The starting design was a 66-residue minibinder directed against an NADPH-dependent FMN reductase from Propionibacterium. All structures and effects on binding described here were computed, and none was measured.

Target sequence: MKIGVVRGSIREGRAGESISRWVLDQARVHGGADFELIDLRFFDLPLFADARLPIATGKRYDNPVVQAWSNAIDNCDGFIIVTPEYNRSVPGAMKNAVDHLADEWVGKPVALIGYGADGAVRAIEHWRQIFSTFEARVISAQLSIDLFSGMDEHGFAPDRCREGELNCLLDALIDTAEVIPVRHRKWRIGHTHGRCSPAARQLGATSAAAEPTRKLTGCRS

Starting binder sequence: SHGLVGNGLTDEEVKAKVRKMTDDEISAVIKELYRQLAAGKDTPAQAKEKRNVIQILMEEYMDPRL

Folding the sequences together gives this model.
């Protein structure tokens, strides 16, 4: 099982880099999946302007830059999105990257780690709404990193509370990724009830809000 | 690809070569390896090697230098 740690900003700065590095390093120590860093800066994606909607492309794109992005995302079984908040919303570059694709996201588990002056809580909620269009399984566990309490001269400097929060998030993400929901009451050989279509390769759950997991707790020890 | 792929190098040998590269060279190789993976002509073993080298390159790119 492969989980992509996606750095969801192209803006230079120690916060996004150091948080993504911390997430990757801690996830590898935690184990339970193969974790791969995916940094949006290495794809040079154009603004989305394709005549065809991504859902109609069958993961085939004329632009080789977009095809490279598609292949990197499609290779993952799930994601951890490390995201800033720009102007009370998601960063434009990451929204553009998401907009280039469709089937590559469908039915996959997603965890959100926000950072910023207020921990990017609004960007996180906007990402939940955005990813719902793909029936992505956005888990309720999240991290909201206030940059005033966690940075030093070398970048992000998490305390043990953050370590515990991340471990809980990783457990929930891996558990979610190991469950592939069957979206249809499906039609068996010899049955003719219900107009269920066969699901795509992966089916989305109902939203992550369907699990009211408030294990906000990494700082209790 | 600066000889990082297809030469039977260990991870430590790849890291040693990458430490000698500039940030611009690292970025260019990452982008080229992603493009090669997207072409879909790799065996599973070749694709795994290229993804491993991309990860080494990205981690070197992200390391702050003194």
């Amino acid at each position: 099982m492969k989980i992509g740690v996606v750095r969801g900003s192209i803006r230079e700065g120690r916060a996004g880099e150091s948080i993504s590095r911390w997430v990757l390093d801690q996830a590898r120590v935690h184990g339970g999946a193969d974790f791969e860093l995916i940094d949006l800066r290495f794809f040079d994606l154009p603004l989305f302007a394709d005549a065809r909607l991504p859902i109609a492309t069958g993961k085939r794109y004329d632009n080789p830059v977009v095809q490279a992005w598609s292949n990197a995302i499609d290779n993952c079984d799930g994601f951890i999105i490390v995201t800033p908040e720009y102007n009370r919303s998601v960063p434009g570059a990451m929204k553009n990257a998401v907009d280039h694709l469709a089937d590559e996201w469908v039915g996959k588990p997603v965890a959100l780690i926000g950072y910023g002056a207020d921990g990017a809580v609004r960007a996180i909620e906007h990402w939940r709404q955005i990813f719902s269009t793909f029936e992505a399984r956005v888990i309720s566990a999240q991290l909201s990193i206030d940059l005033f309490s966690g940075m030093d001269e070398h970048g992000f400097a998490p305390d043990r509370c953050r370590e515990g929060e991340l471990n809980c998030l990783l457990d929930a993400l891996i558990d979610t990724a190991e469950v592939i929901p069957v979206r249809h009451r499906k039609w068996r050989i010899g049955h003719t009830h219900g107009r269920c279509s066969p699901a795509a390769r992966q089916l989305g759950a109902t939203s992550a809000a369907a699990e009211p997991t408030r294990k906000l707790t990494g700082c209790r020890s | 690809s600066h000889g990082l792929v297809g030469n039977g190098l260990t991870d430590e040998e790849v890291k040693a070569k990458v430490r000698k590269m500039t940030d611009d060279e690292i970025s260019a190789v990452i982008k080229e390896l992603y493009r090669q993976l997207a072409a879909g002509k790799d065996t599973p073993a070749q694709a795994k090697e290229k993804r491993n080298v991309i990860q080494i390159l990205m981690e070197e790119y992200m390391d702050p230098r003194l």

The binder lay against the target with its second and third helices. On helix 2, Ser27, Ile30 and Lys31 gathered around the target's loop residue Phe42, and Lys31 also formed a salt bridge with target Asp44. Further along, binder Tyr34 met target Phe43, and binder Ala38 rested against target Gln67 and Ala68.

Helix 3 crossed a target strand, where binder Gln55 hydrogen-bonded to the backbone of Leu37 and binder Met58 covered Leu37, Asp39 and neighbouring Phe42. It continued along a target helix, with binder Glu59 and Asp63 paired with Arg28 and Arg21 respectively, and binder Met62 against Glu17 and Arg21. Each variant was built on the incumbent, the best design up to that point, and compared with it.

## Variant 1: Y34L

Y34L, in helix 2, left predicted affinity about where it was. Leucine touched target Phe43 just as tyrosine had, which suggests that a smaller hydrophobic side chain could do this job without the ring or hydroxyl. Binder Glu59 picked up a salt bridge with target Arg21, to no evident benefit. The starting design remained the incumbent.

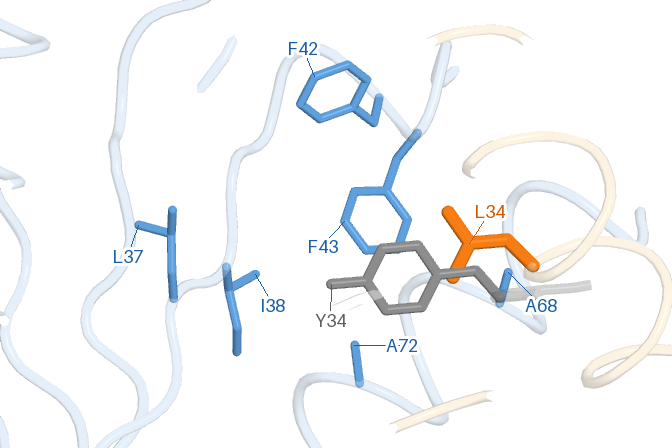
Y34L near target Phe42, Phe43 and Ala72, with the old side chain in gray, the new one in orange and target residues in blue. Here and below, any dashes link polar atoms that lie close in one sampled model; the text counts only contacts that most of the models share.

## Variant 2: M58Q

M58Q, in helix 3, was predicted to strengthen binding. Methionine had simply lain across target Leu37, Asp39 and Phe42. Glutamine stayed against Leu37 and Phe42 and added hydrogen bonds to the backbone of Leu37 and Asp39. An amide can both donate and accept hydrogen bonds, so the likely explanation is that it satisfied exposed backbone groups on the strand while filling much the same space.

Elsewhere, binder Tyr34 reached target Ala72 and binder Ala38 reached Asn71, although binder Glu59 came close to the like charge of target Asp25. This variant became the incumbent.

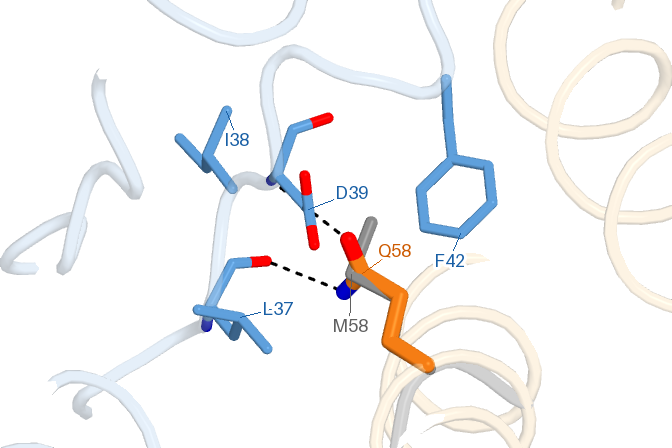
M58Q beside target Leu37, Ile38, Asp39 and Phe42.

## Variant 3: D42S

Predicted binding was essentially unchanged by D42S. This position lay in the binder loop between helices 2 and 3, and neither aspartate nor serine made a lasting contact with the target, so the charge presumably mattered little. Asp42 was kept.

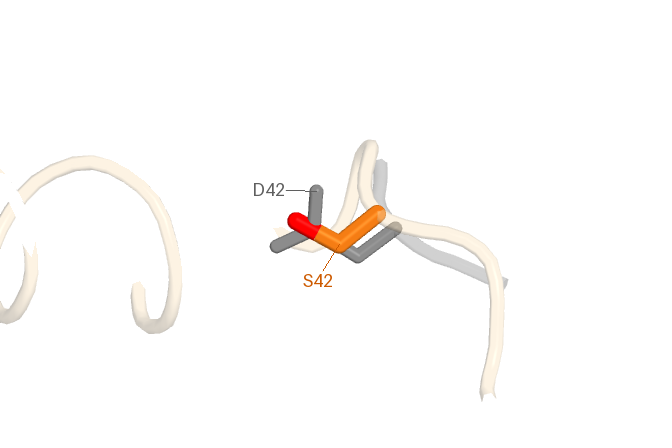
D42S, with no target residue near enough to be drawn.

## Variant 4: E59L

With E59L, in helix 3, predicted affinity rose. The glutamate had enjoyed a salt bridge with target Arg28, but it also sat against hydrophobic Leu24 and near acidic Asp25. Leucine gave up the salt bridge, removed the like-charge pairing and settled against target Leu24 and Arg21.

Arginine has a nonpolar stem, and this patch probably suited a hydrocarbon side chain better than a carboxylate, though better packing and relief of repulsion cannot be separated here. Binder Met62 lost its contact with Arg21 in the process. E59L joined M58Q in the incumbent.

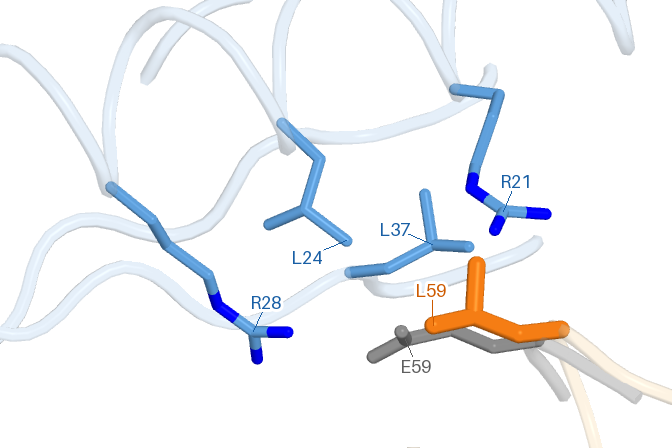
E59L among target Arg21, Leu24, Arg28 and Leu37.

## Variant 5: L37H

The L37H variant, altered in helix 2, was predicted to bind far more weakly. The binder's leucine had only grazed target Asn71, whereas histidine hydrogen-bonded to Asn75. Binder Ala38 also gained a backbone hydrogen bond to target Asn71 and binder Arg51 a salt bridge with Glu36, while binder Tyr34 lost target Ala72.

These contacts do not account for so large a fall. A polar ring may have been costly to bury here, or may have disturbed the packing of the binder's own helices. The substitution was dropped.

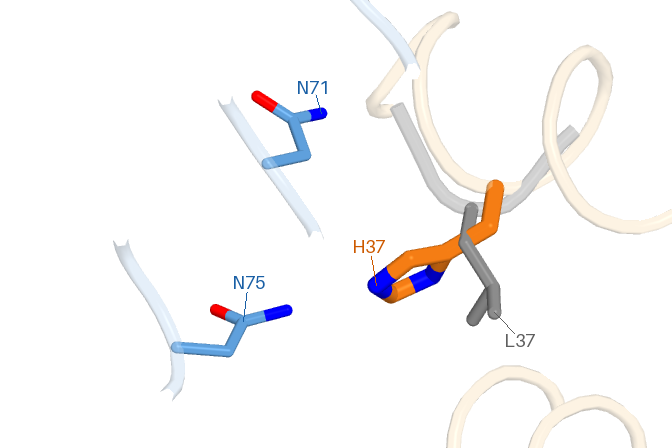
L37H next to target Asn71 and Asn75.

## Variant 6: R35L

R35L, in helix 2, made no appreciable difference to predicted affinity. Arginine had brushed target Pro64 and Ala68, and leucine made firmer contact with Pro64. That small hydrophobic patch was perhaps too peripheral to contribute much, and the incumbent stood.

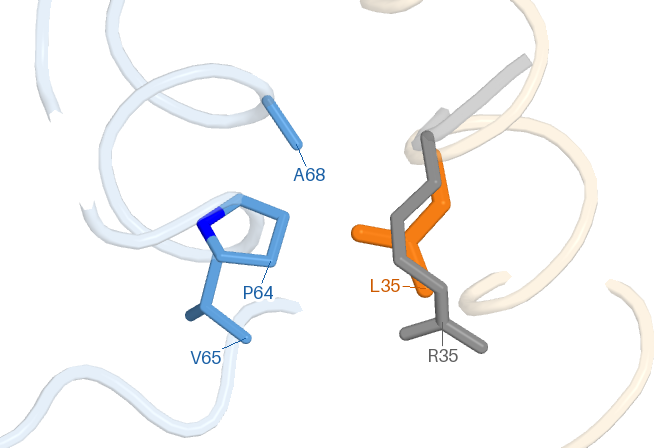
R35L facing target Pro64, Val65 and Ala68.

## Variant 7: H2F

The H2F variant was predicted to bind about as tightly as the incumbent. In the binder's N-terminal loop, neither histidine nor phenylalanine engaged the target consistently, leaving the more hydrophobic ring with no partner across the interface. It was not retained.

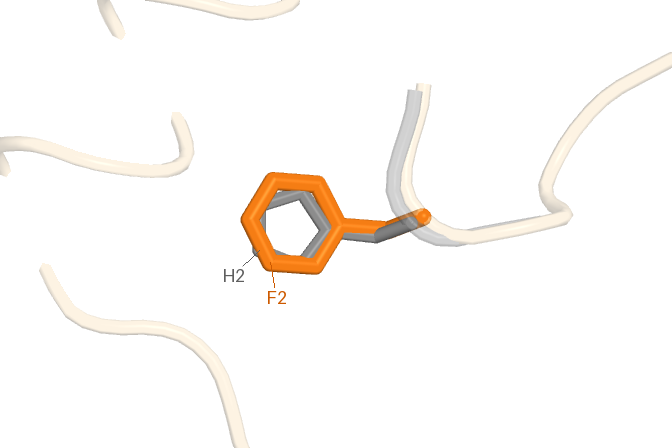
H2F, with no target residue within drawing range.

## Variant 8: Q58F

Predicted affinity fell with Q58F. Phenylalanine covered target Leu37, Asp39 and Phe42, as the original methionine had, but could not make glutamine's backbone hydrogen bonds. Contacts also disappeared between binder Lys31 and target Asp44, binder Leu59 and target Leu24, and binder Met62 and target Glu17, as though the ring had nudged the surfaces apart.

Both nonpolar residues at this position thus fared worse than glutamine, supporting the inference that hydrogen bonding to the strand mattered. Gln58 stayed.

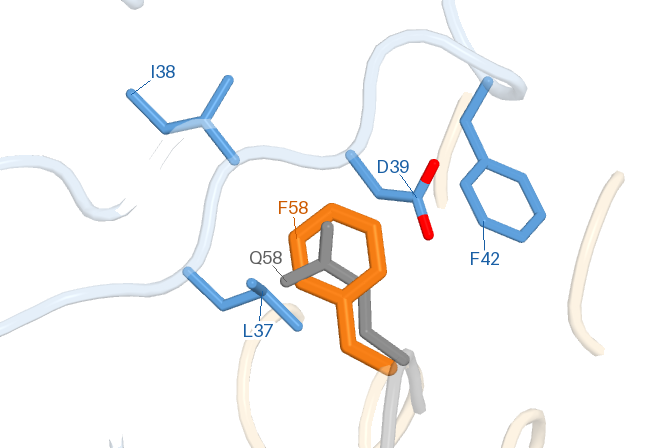
Q58F against target Leu37, Ile38, Asp39 and Phe42.

## Variant 9: Q36E

Q36E had little effect on predicted binding. Although it belonged to helix 2, this position made no persistent contact with the target as either glutamine or glutamate, so the new charge apparently had nothing to act on. The incumbent was unchanged.

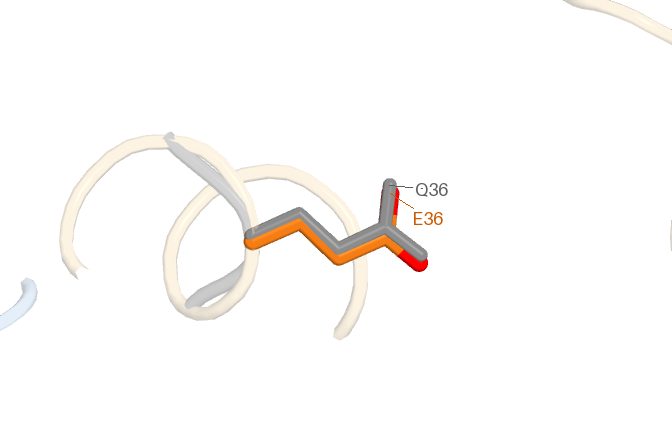
Q36E, with no target residue close enough to appear.

## Variant 10: P64R

The P64R variant, changed near the end of helix 3, was predicted to bind more tightly. Neither the binder's proline nor the arginine had a stable contact with the target, but their neighbours responded. Binder Met62 regained target Arg21 and added Ser20, and binder Arg65 came to rest against target Glu12.

The benefit therefore seems to have been indirect. Proline lacks the backbone NH needed for regular helical hydrogen bonding, whereas arginine is comfortable in helices, so the substitution may have let the last turn sit better on the target. It was carried forward with M58Q and E59L.

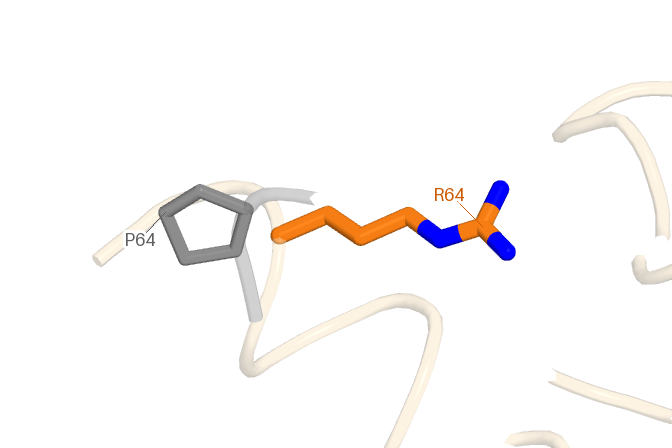
P64R, with no target residue sufficiently near to be shown.

## Variant 11: L37I

Predicted affinity held steady with L37I. Like the binder's leucine, isoleucine only skimmed target Asn71. Set beside the histidine variant, this suggests that the position needed aliphatic character more than a particular branching pattern. The binder kept its leucine.

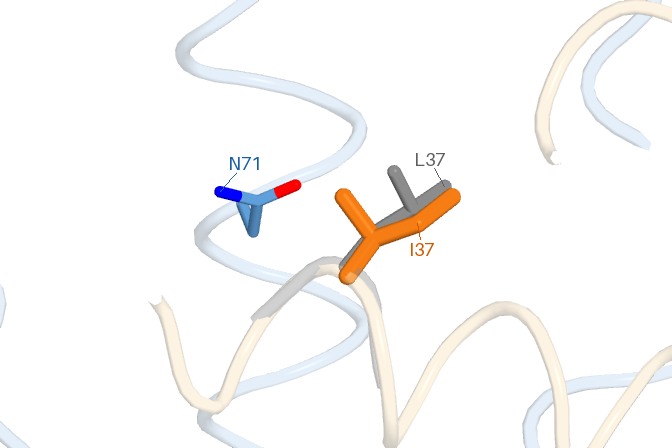
L37I beside target Asn71.

## Variant 12: K31N

K31N, in helix 2, was predicted neither to strengthen nor to weaken binding. Lysine had leaned on target Phe42 and Asp44 and formed a salt bridge with the latter. Asparagine traded these for a hydrogen bond to the Phe42 backbone. Either the exchange was even or neither arrangement contributed much. Lys31 remained.

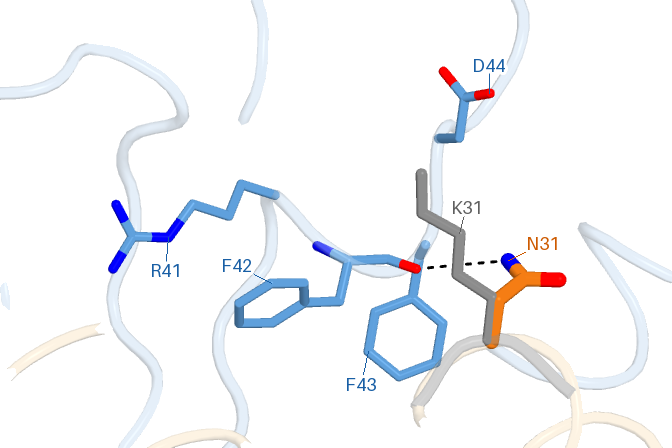
K31N at the target loop of Arg41, Phe42, Phe43 and Asp44.

## Variant 13: R35Y

For R35Y, predicted affinity stayed close to the incumbent's. Tyrosine lay against target Val65 and Ala68, replacing arginine's glancing contacts with Pro64 and Ala68. Binder Arg51 gained contact with target Asn75, while binder Lys31 lost some packing against Asp44. The added aromatic surface brought no net advantage and was not adopted.

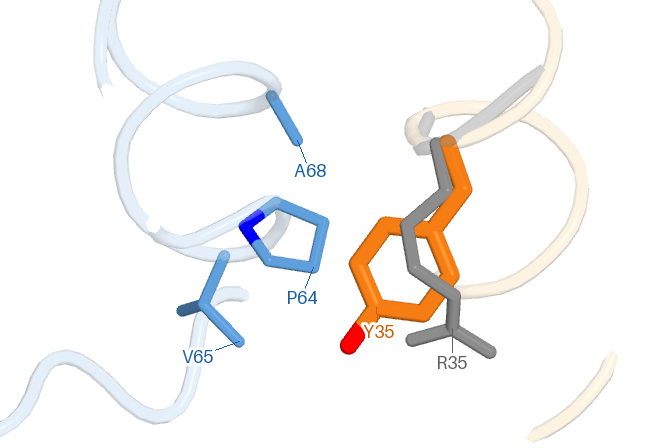
R35Y over target Pro64, Val65 and Ala68.

## Variant 14: R35W

R35W likewise produced no clear shift in predicted binding. Tryptophan rested on target Pro64, which arginine had touched only lightly. With leucine, tyrosine and tryptophan all roughly matching arginine, the position looked like a tolerant spot on the rim of the interface. Arg35 was retained.

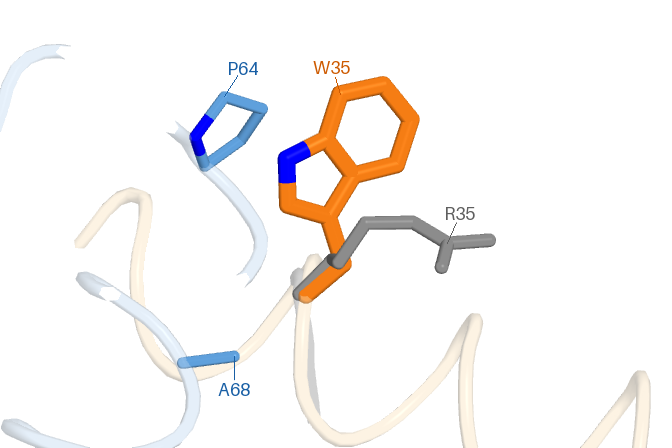
R35W near target Pro64 and Ala68.

## Variant 15: K31A

With K31A, the binder was predicted to hold the target about as well as before. Alanine lost the salt bridge to target Asp44 and kept only a faint touch on Phe42. Since it offered nothing in exchange, lysine's interactions were probably worth little, as is common for salt bridges exposed to water. The incumbent stayed in place.

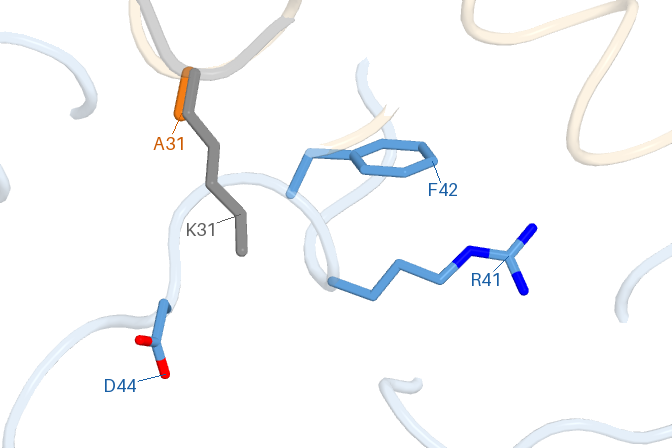
K31A beside target Arg41, Phe42 and Asp44.

## Variant 16: L66F

Predicted affinity scarcely moved with L66F, at the binder's C-terminus. In the incumbent, leucine lay against target Glu17, Ser18 and Arg21. Phenylalanine preserved those contacts and extended to Arg14, but a larger ring on this polar surface, at a chain end likely to be mobile, apparently added little. It was not kept.

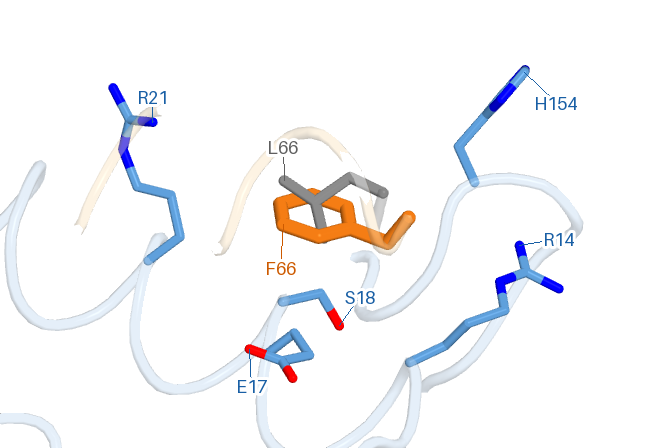
L66F among target Arg14, Glu17, Ser18 and Arg21.

## Variant 17: I30F

I30F, in helix 2, was predicted to weaken binding. Isoleucine had sat against target Phe42, and phenylalanine reached Phe43 as well. However, binder Ser27 and Lys31 both lost Phe42, and binder Ala38 lost target Ala68.

New contacts from binder Arg51 to target Asn71 and Asn75, and from binder Gln58 to target Asp39, evidently did not compensate. The ring was probably too bulky and shifted helix 2 out of its snug fit. Ile30 was kept.

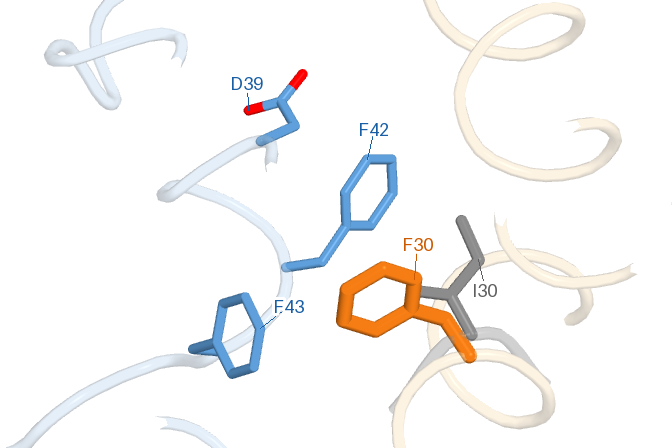
I30F against target Asp39, Phe42 and Phe43.

## Variant 18: D63E

D63E, in helix 3, left predicted binding much the same. Glutamate preserved aspartate's salt bridge with target Arg21, while binder Met62 lost contact with target Ser20. The flexible arginine could presumably accommodate either length of acid, and Asp63 was retained.

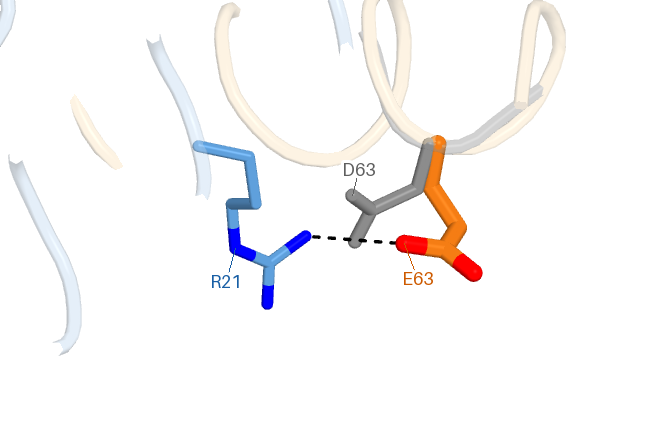
D63E alongside target Arg21.

## The best design and what the target wants

The best design was M58Q+E59L+P64R, with all its substitutions in helix 3. It was predicted to bind far more tightly than the starting design, and its interface was modelled with confidence.

Final binder sequence: SHGLVGNGLTDEEVKAKVRKMTDDEISAVIKELYRQLAAGKDTPAQAKEKRNVIQILQLEYMDRRL

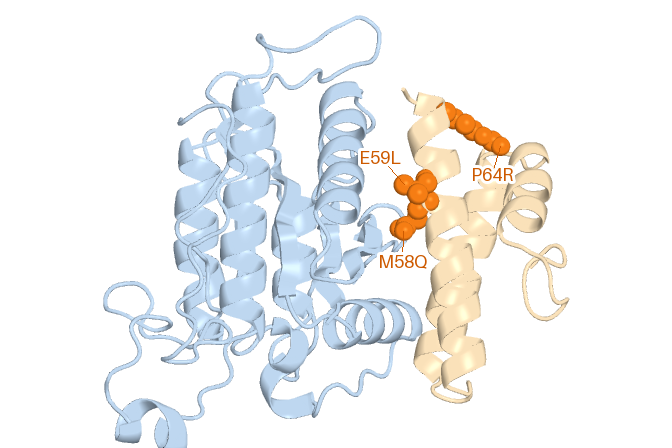
The whole final complex, with the target in pale blue, the binder in pale orange and the side chains changed from the start as orange spheres.

The predictions favored a binder that hydrogen-bonded to the target's strand backbone and packed closely on either side. That meant glutamine at binder position 58, engaging target Leu37 and Asp39 alongside Gln55, and leucine at 59 against target Leu24 and Arg21. They also favored replacing proline at 64, probably to help present binder Met62 and Arg65 to the target, although only arginine was tried. Either acid at 63 served to pair with target Arg21.

On helix 2, they favored isoleucine at 30 against target Phe42, tyrosine or leucine at 34 against target Phe43, and an aliphatic residue at 37. Binder positions 31, 35 and 66 tolerated the changes tried, as did the non-contacting positions 2, 36 and 42. The choices to avoid, by these predictions, were phenylalanine at 30 or 58, an acid at 59 near target Asp25, and above all histidine at 37.